User: Here is the target, XamI restriction endonuclease from Actinomycetes, possibly just one domain: MLGSRKADIVVGLWDDRVLAIECKVSNSKVNSVKRIKNDAAVKARSWIQEFGTQLIVPAAVISGVFHPPNLLSAQADGLTIWWAHDLDQMVDWIRRTGG
And the starting nanobody: QVQLQESGGGLVQAGGSLRLSCAASGGTSSIFIMAWFRQAPGKAREFAAGIARNGRFTDYEDSVKGRFTISRDNAKNTMYLQMNSLKPEDTAVYYCAANRRLDIVIIGDPDSWAYWGKGTQVTVSS

Here is the predicted structure of the unmutated complex.
């Protein structure tokens, strides 16, 4: 059911983009490669190629242990990343899409 | 109060086509995500296809991808599901679902969807 191209969570933004959120938990640096680089970032590249950045914001909310270069690589692929312990930043970001 | 009304269900032979409609009324300007769920006899209600307000972001369950096409006409507040190459396995009650802008929607979880229609029966005979 949760295939590589299917969003777990979506939010409709004020500017009509779709915020497509993946929730990822990792307990090791090795697992972070699978959770972020091989899954969430691949989905982000695919969605951006299919829909364009004007229609979709691919994102991940992460918790646990992640290797920083994997996060930076995913961000370069167009993935917006928020930490589960700091979701106020996500709420503020969402509010700013209303102008 | 948002209200959803499905239509277009019926009996069709395998290989045939049907087009479902879901008309939305009552406070529709805030509706952002709409979807079709289906429930086969004895099974859980499951996501089939979804579409965002922009009409271009779409999502399909693997079993219907390539056969079903979701679309929407915001001027008419109506969503459509074009179902082609129908199989007996597609037999189900099809439900329209919707959420408002800024609602958090877990796509595959029926409980996260705020508004539901009453459903329309699709029966595909072999």
């Amino acid at each position: 059911m949760l295939g590589s191209r299917k969003a777990d969570i979506v939010v409709g933004l004020w500017d009509d983009r779709v915020l497509a959120i993946e929730c990822k938990v990792s307990n090791s640096k090795v697992n972070s490669v699978k959770r972020i680089k091989n899954d969430a970032a691949v989905k982000a590249r695919s969605w951006i190629q299919e829909f364009g950045t004007q229609l979709i914001v691919p994102a991940a909310v992460i918790s646990g242990v992640f290797h920083p270069p994997n996060l930076l690589s995913a961000q370069a692929d167009g993935l917006t990343i928020w930490w589960a312990h700091d979701l106020d930043q996500m709420v503020d970001w969402i509010r700013r899409t209303g102008g | 109060q948002v209200q959803l009304q499905e239509s277009g269900g019926g009996l069709v032979q395998a290989g045939g086509s049907l087009r479902l409609s879901c008309a939305a009324s009552g406070g529709t300007s805030s509706i952002f995500i709409m979807a079709w769920f289906r429930q086969a006899p004895g099974k859980a209600r499951e996501f089939a296809a979804g579409i965002a307000r922009n009409g271009r972001f779409t999502d399909y369950e693997d079993s219907v991808k390539g056969r079903f096409t979701i679309s929407r006409d915001n001027a008419k507040n109506t969503m459509y599901l074009q179902m082609n190459s129908l199989k007996p396995e597609d037999t189900a009650v099809y439900y329209c679902a919707a959420n408002r802008r800024l609602d958090i929607v877990i796509i595959g979880d029926p409980d996260s969807w705020a508004y539901w229609g009453k459903g329309t029966q699709v029966t595909v005979s072999s």
What does the site look like?

Expert: The structures and outcomes here are computational predictions, not measurements. Each binding change reflects how a model judges that variant's computed interface. Numbering is sequential along each chain, and residues belong to the nanobody unless marked as the target's.

CDR3 runs alongside a target strand, with L102, V105 and I107 making backbone hydrogen bonds to target G12, V10 and D8. F32 in CDR1 lies against target G12, D16 and V18, while F57 in CDR2 meets a hydrophobic patch of target V18, F51 and I56. Salt bridges join R101 to target D16 and framework E61 to target K6. Each trial is compared with the reference, the best design so far.

User: What does I33N do in the first trial?

Expert: It ranks about the same, so the reference stays. In CDR1, isoleucine rests against target V10, whereas the polar asparagine only grazes target V10 and G12. That hydrophobic contact seems dispensable.

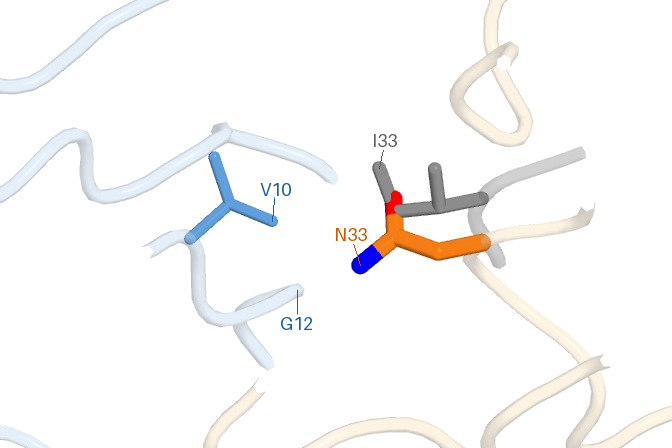
I33N near target V10 and G12, with the old side chain gray, the new one orange and target residues blue. Throughout, dashed lines are the polar contacts of just the one model drawn; some don't hold up in repeat predictions, and the text doesn't count them.

User: And D103R+I104E+I107T, in CDR3?

Expert: The calculation disfavors it. R103 stays marginal, like the aspartate, and E104 gains contact with target I9. T107, however, loses isoleucine's backbone bond to target D8 and most of its contact with target V10. Weaker strand pairing is a plausible cause, though the substitutions cannot be separated.

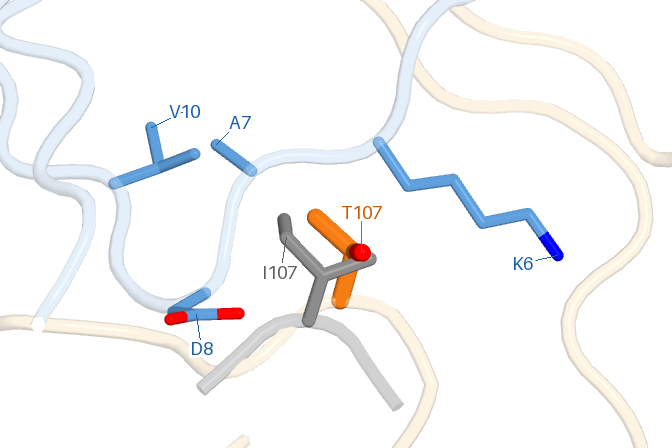
I107T with target K6, A7, D8 and V10.

User: What about N54Q?

Expert: Predicted binding is essentially unchanged. Both amides touch target L55 from CDR2, so the extra length brings no evident benefit. I33 loses its contact with target V10.

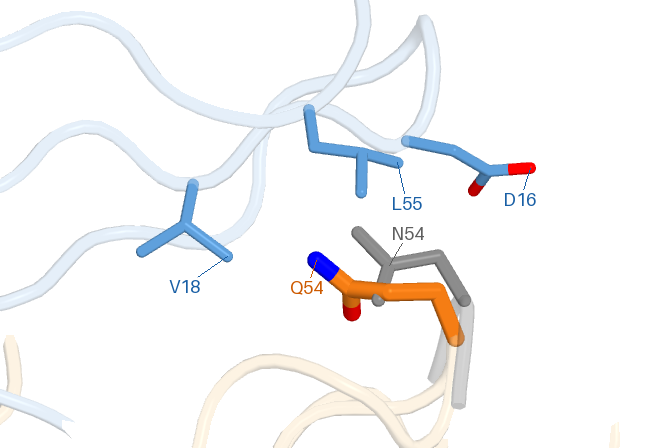
N54Q with target D16, V18 and L55.

User: How does D59Y fare?

Expert: It ranks level with the reference. This CDR2 aspartate skims target R5, K6 and A7, and tyrosine is similarly loose near target L2, K6 and D8. The ring finds no snug hold.

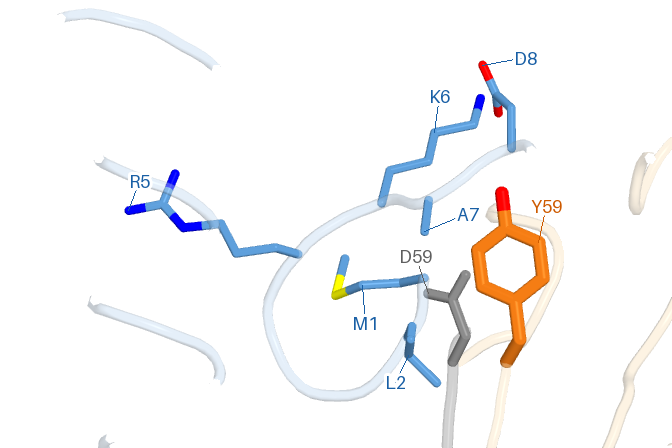
D59Y with target L2, R5, K6, A7 and D8.

User: And F57W+T58S+L102I?

Expert: The calculation has no real preference. W57 keeps target V18 and F51 while trading target I56 for V10. Position 58 only brushes target F51 either way. I102 retains the backbone bond to target G12 and the contact with target W14, adding target I94. These swaps largely preserve the chemistry, and none is kept.

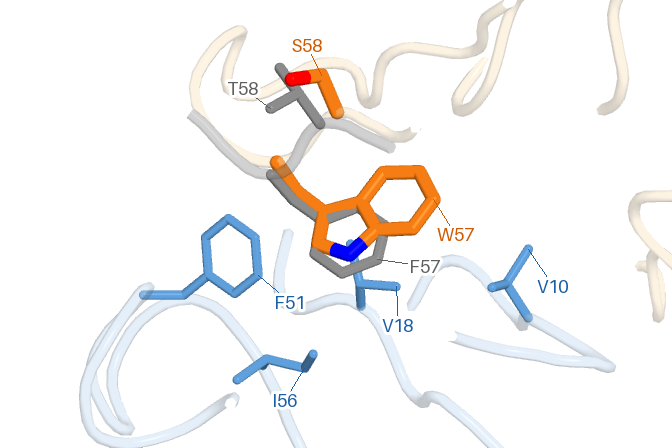
F57W+T58S with target V10, V18, F51 and I56.

User: What happens with F32L?

Expert: It is expected to be a much weaker binder. Phenylalanine covers target G12, D16 and V18, but with leucine the model cannot place the nanobody reliably. Glycine leaves the target backbone exposed, and a flat ring probably covers it better than a branched chain.

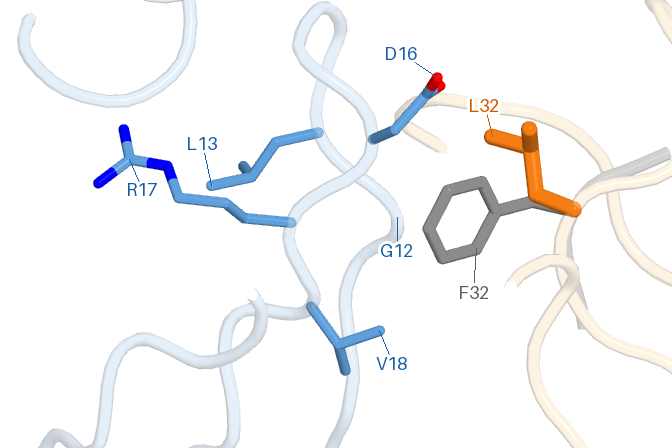
F32L with target G12, D16 and V18.

User: What about R53Y+L102F+D103L?

Expert: It ranks far worse, with no dependable bound arrangement. R53 in CDR2 and D103 were only marginally in contact, while L102 paired with target G12 and touched target W14. Added bulk might crowd the strand, but no single substitution can be blamed.

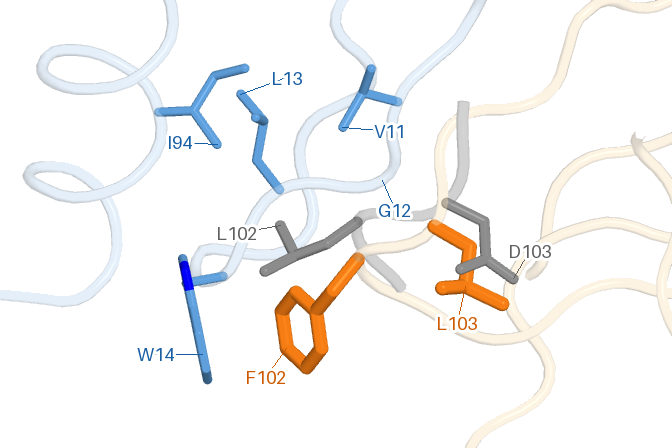
L102F+D103L with target V11, G12, W14 and I94.

User: And L102G?

Expert: This is predicted to bind more tightly and becomes the reference. Glycine gives up the contact with target W14 but keeps the backbone bond to target G12. Meanwhile I104 gains contact with target V11, I107 settles against target D8, and D62 forms a salt bridge with target K6. Removing the side chain may let CDR3 fit the strand more closely.

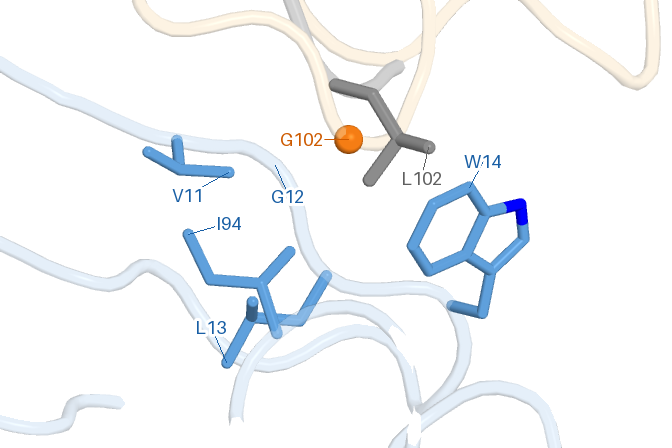
L102G with target V11, G12, W14 and I94.

User: What does D103S do?

Expert: The calculation disfavors it. Both residues merely skim target V10, V11 and G12, so direct contacts do not explain this. R101 loses its hydrogen bond to the target L13 backbone and I33 leaves target V10, hinting that aspartate helps shape the loop.

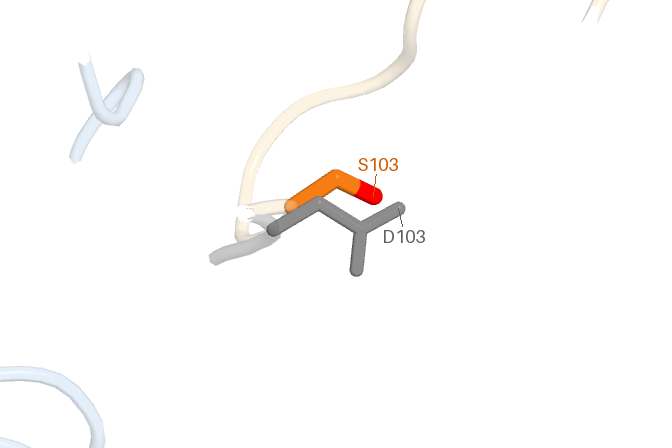
D103S, with no target residue close enough to be drawn.

User: How about F32Y?

Expert: It ranks about the same and is not carried forward. Tyrosine keeps the contacts with target G12, D16 and V18, and adds a hydrogen bond to the target D16 backbone. Set beside leucine, this suggests that the aromatic ring is what matters.

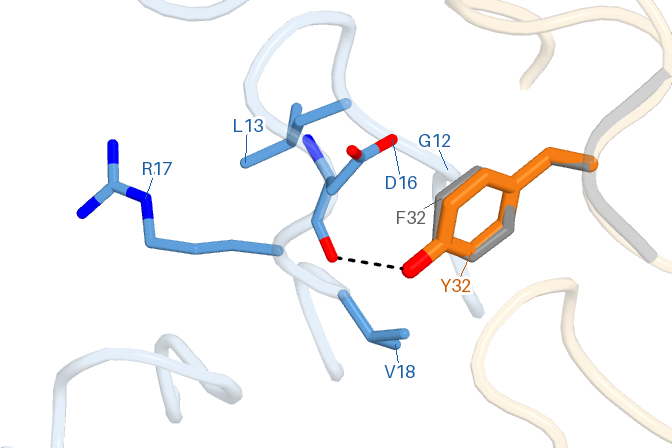
F32Y with target G12, D16 and V18.

User: And G102E?

Expert: It is predicted to bind more weakly. Glutamate keeps glycine's backbone bond to target G12, adds a hydrogen bond to target W14, and touches target W14 and I94. Those gains may not repay the cost of partly burying a charge or losing glycine's flexibility.

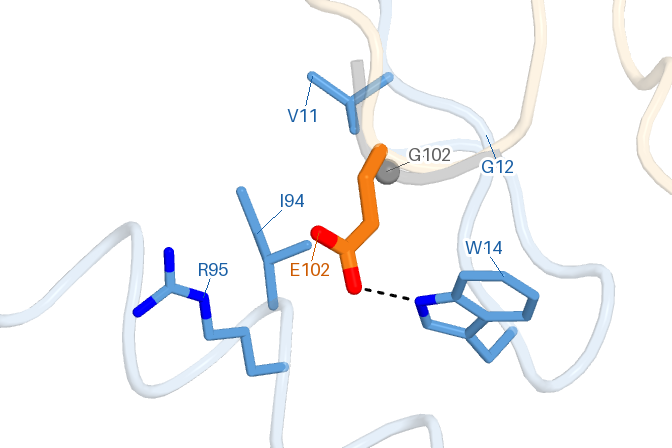
G102E with target G12, W14 and I94.

User: What comes of A52L+N99Q+I107A?

Expert: The calculation strongly disfavors it. In CDR2, L52 reaches target V18, which alanine did not, while F32 moves from target D16 and V18 toward target V10 and V11. In CDR3, Q99 loses a faint contact with target G12, and A107 loses both the bond to target D8 and the contact with target V10. A displaced ring, a loosened strand or both could be responsible.

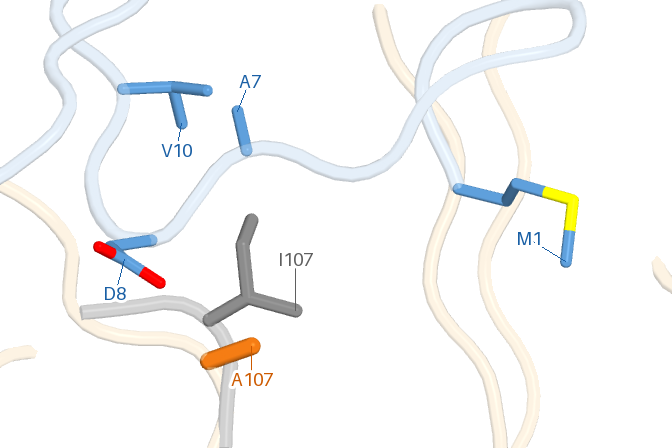
I107A with target A7, D8 and V10.

User: What about V105L?

Expert: Predicted binding hardly changes. Leucine keeps valine's backbone bond to target V10 and now rests against that residue too. However, I33 loses target V10 and I104 loses target V11, which may cancel the gain.

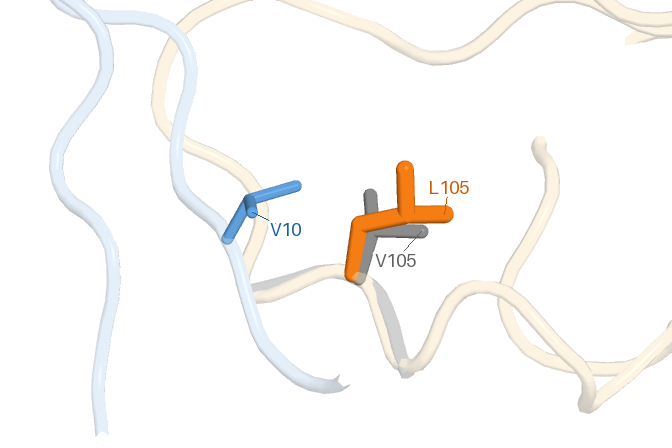
V105L with target V10.

User: And R56G+R101Y+G102P?

Expert: It ranks worse, and the binding position shifts. G56 in CDR2 loses arginine's contact with target L55. Y101 lies against target G12, L13 and D16 and bonds to the target D16 backbone, but the salt bridge is gone. P102 touches target W14 yet loses the backbone bond to target G12, consistent with proline having no amide hydrogen. Any of these could contribute.

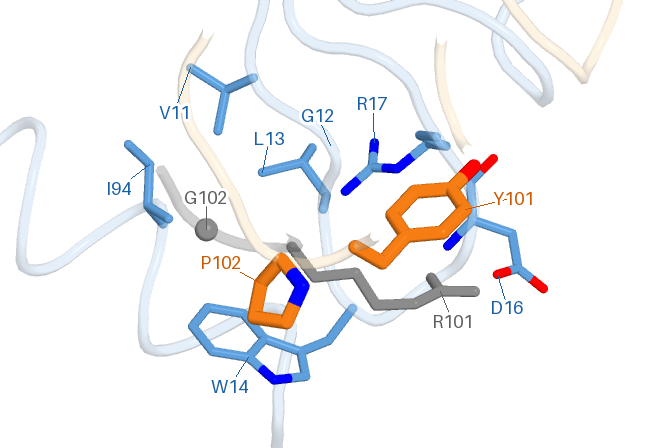
R101Y+G102P with target G12, L13, W14 and D16.

User: How does I33M+F57V+R101V compare?

Expert: It comes out roughly even, so the reference stands. M33 still meets target V10, and V57 keeps target V18, F51 and L55 while losing target I56. V101 touches target L13 and W14 without arginine's hydrogen bond or salt bridge. R53 now pairs with target D16 and N54 bonds to its backbone, perhaps compensating.

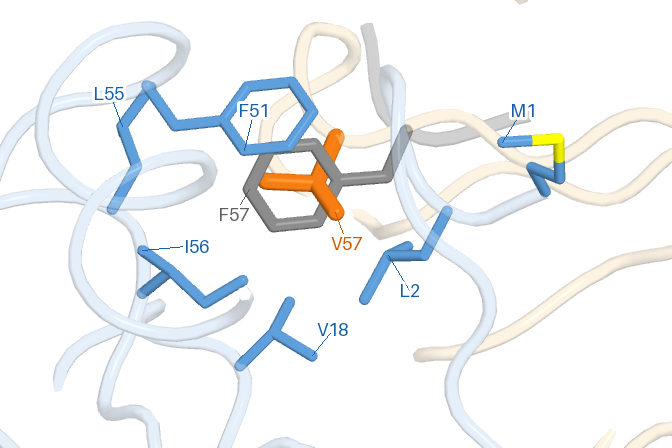
F57V with target V18, F51, L55 and I56.

User: What does V105W do?

Expert: It is predicted to bind far more weakly. The backbone bond to target V10 survives, and the indole spreads over target V10, V11 and G12. But I33 loses target V10, R101 loses its bond to target L13, and D62 its salt bridge with target K6. Since leucine is tolerated, tryptophan is probably large enough to disturb its neighbors.

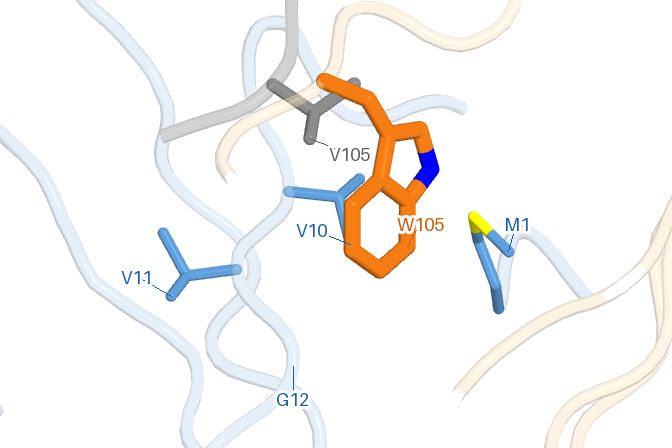
V105W with target V10, V11 and G12.

User: And I33N+R56A+V105T?

Expert: The calculation favors it, and all three enter the reference. N33 keeps contact with target V10. A56 retains arginine's contact with target L55 and adds target F51, hydrophobic neighbors that plausibly suit a small nonpolar residue. T105 keeps the backbone bond to target V10 and also rests against it. Nearby, A52 reaches target V18 and N54 bonds to the backbones of target D16 and L55, though F57 leaves target F51. I33N alone made no difference earlier, and the credit here cannot be divided.

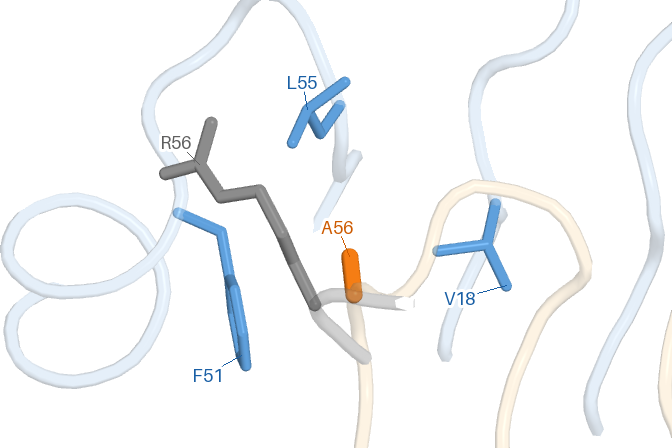
R56A with target V18, F51 and L55, the old binder laid onto the new pose.

User: What about A52S?

Expert: It is expected to be a stronger binder and becomes the reference. Serine touches target V18 just as alanine does, and F57 loses target I56, so the contacts do not explain the gain. The hydroxyl might help support CDR2's shape.

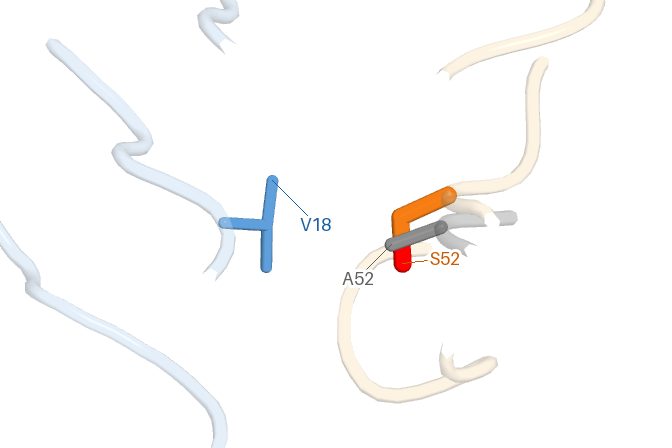
A52S with target V18.

User: Which design is best overall?

Expert: The one carrying I33N+A52S+R56A+L102G+V105T, which ranks far better than the start and has a confidently predicted interface: QVQLQESGGGLVQAGGSLRLSCAASGGTSSIFNMAWFRQAPGKAREFAAGISRNGAFTDYEDSVKGRFTISRDNAKNTMYLQMNSLKPEDTAVYYCAANRRGDITIIGDPDSWAYWGKGTQVTVSS

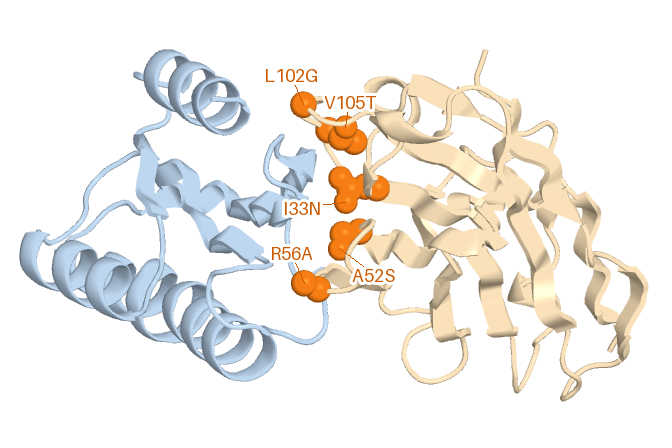
The whole final complex, with the target pale blue, the binder pale orange and side chains that differ from the start as orange spheres.

User: What does this target want from a binder?

Expert: The predictions favor backbone pairing of positions 102, 105 and 107 with target G12, V10 and D8. Glycine does best at 102, and a modest side chain such as threonine, valine or leucine suits 105. Aspartate at 103 and isoleucine at 107 look worth keeping, although 107 only changes alongside other positions.

They also favor an aromatic ring, phenylalanine or tyrosine, at 32, over target G12, D16 and V18. In CDR2, the best design has small residues at 52 and 56, N54 bonding to the target backbone, and hydrophobic F57 against target A7, V10, V18, A20 and W47. R101 pairs with target D16, though valine is tolerated in a variant where R53 takes over that role.

The calculation argues against leucine at 32, glutamate at 102, serine at 103 and tryptophan at 105. Combinations that break the strand pairing also rank worse, and extra contacts alone do not ensure tighter predicted binding.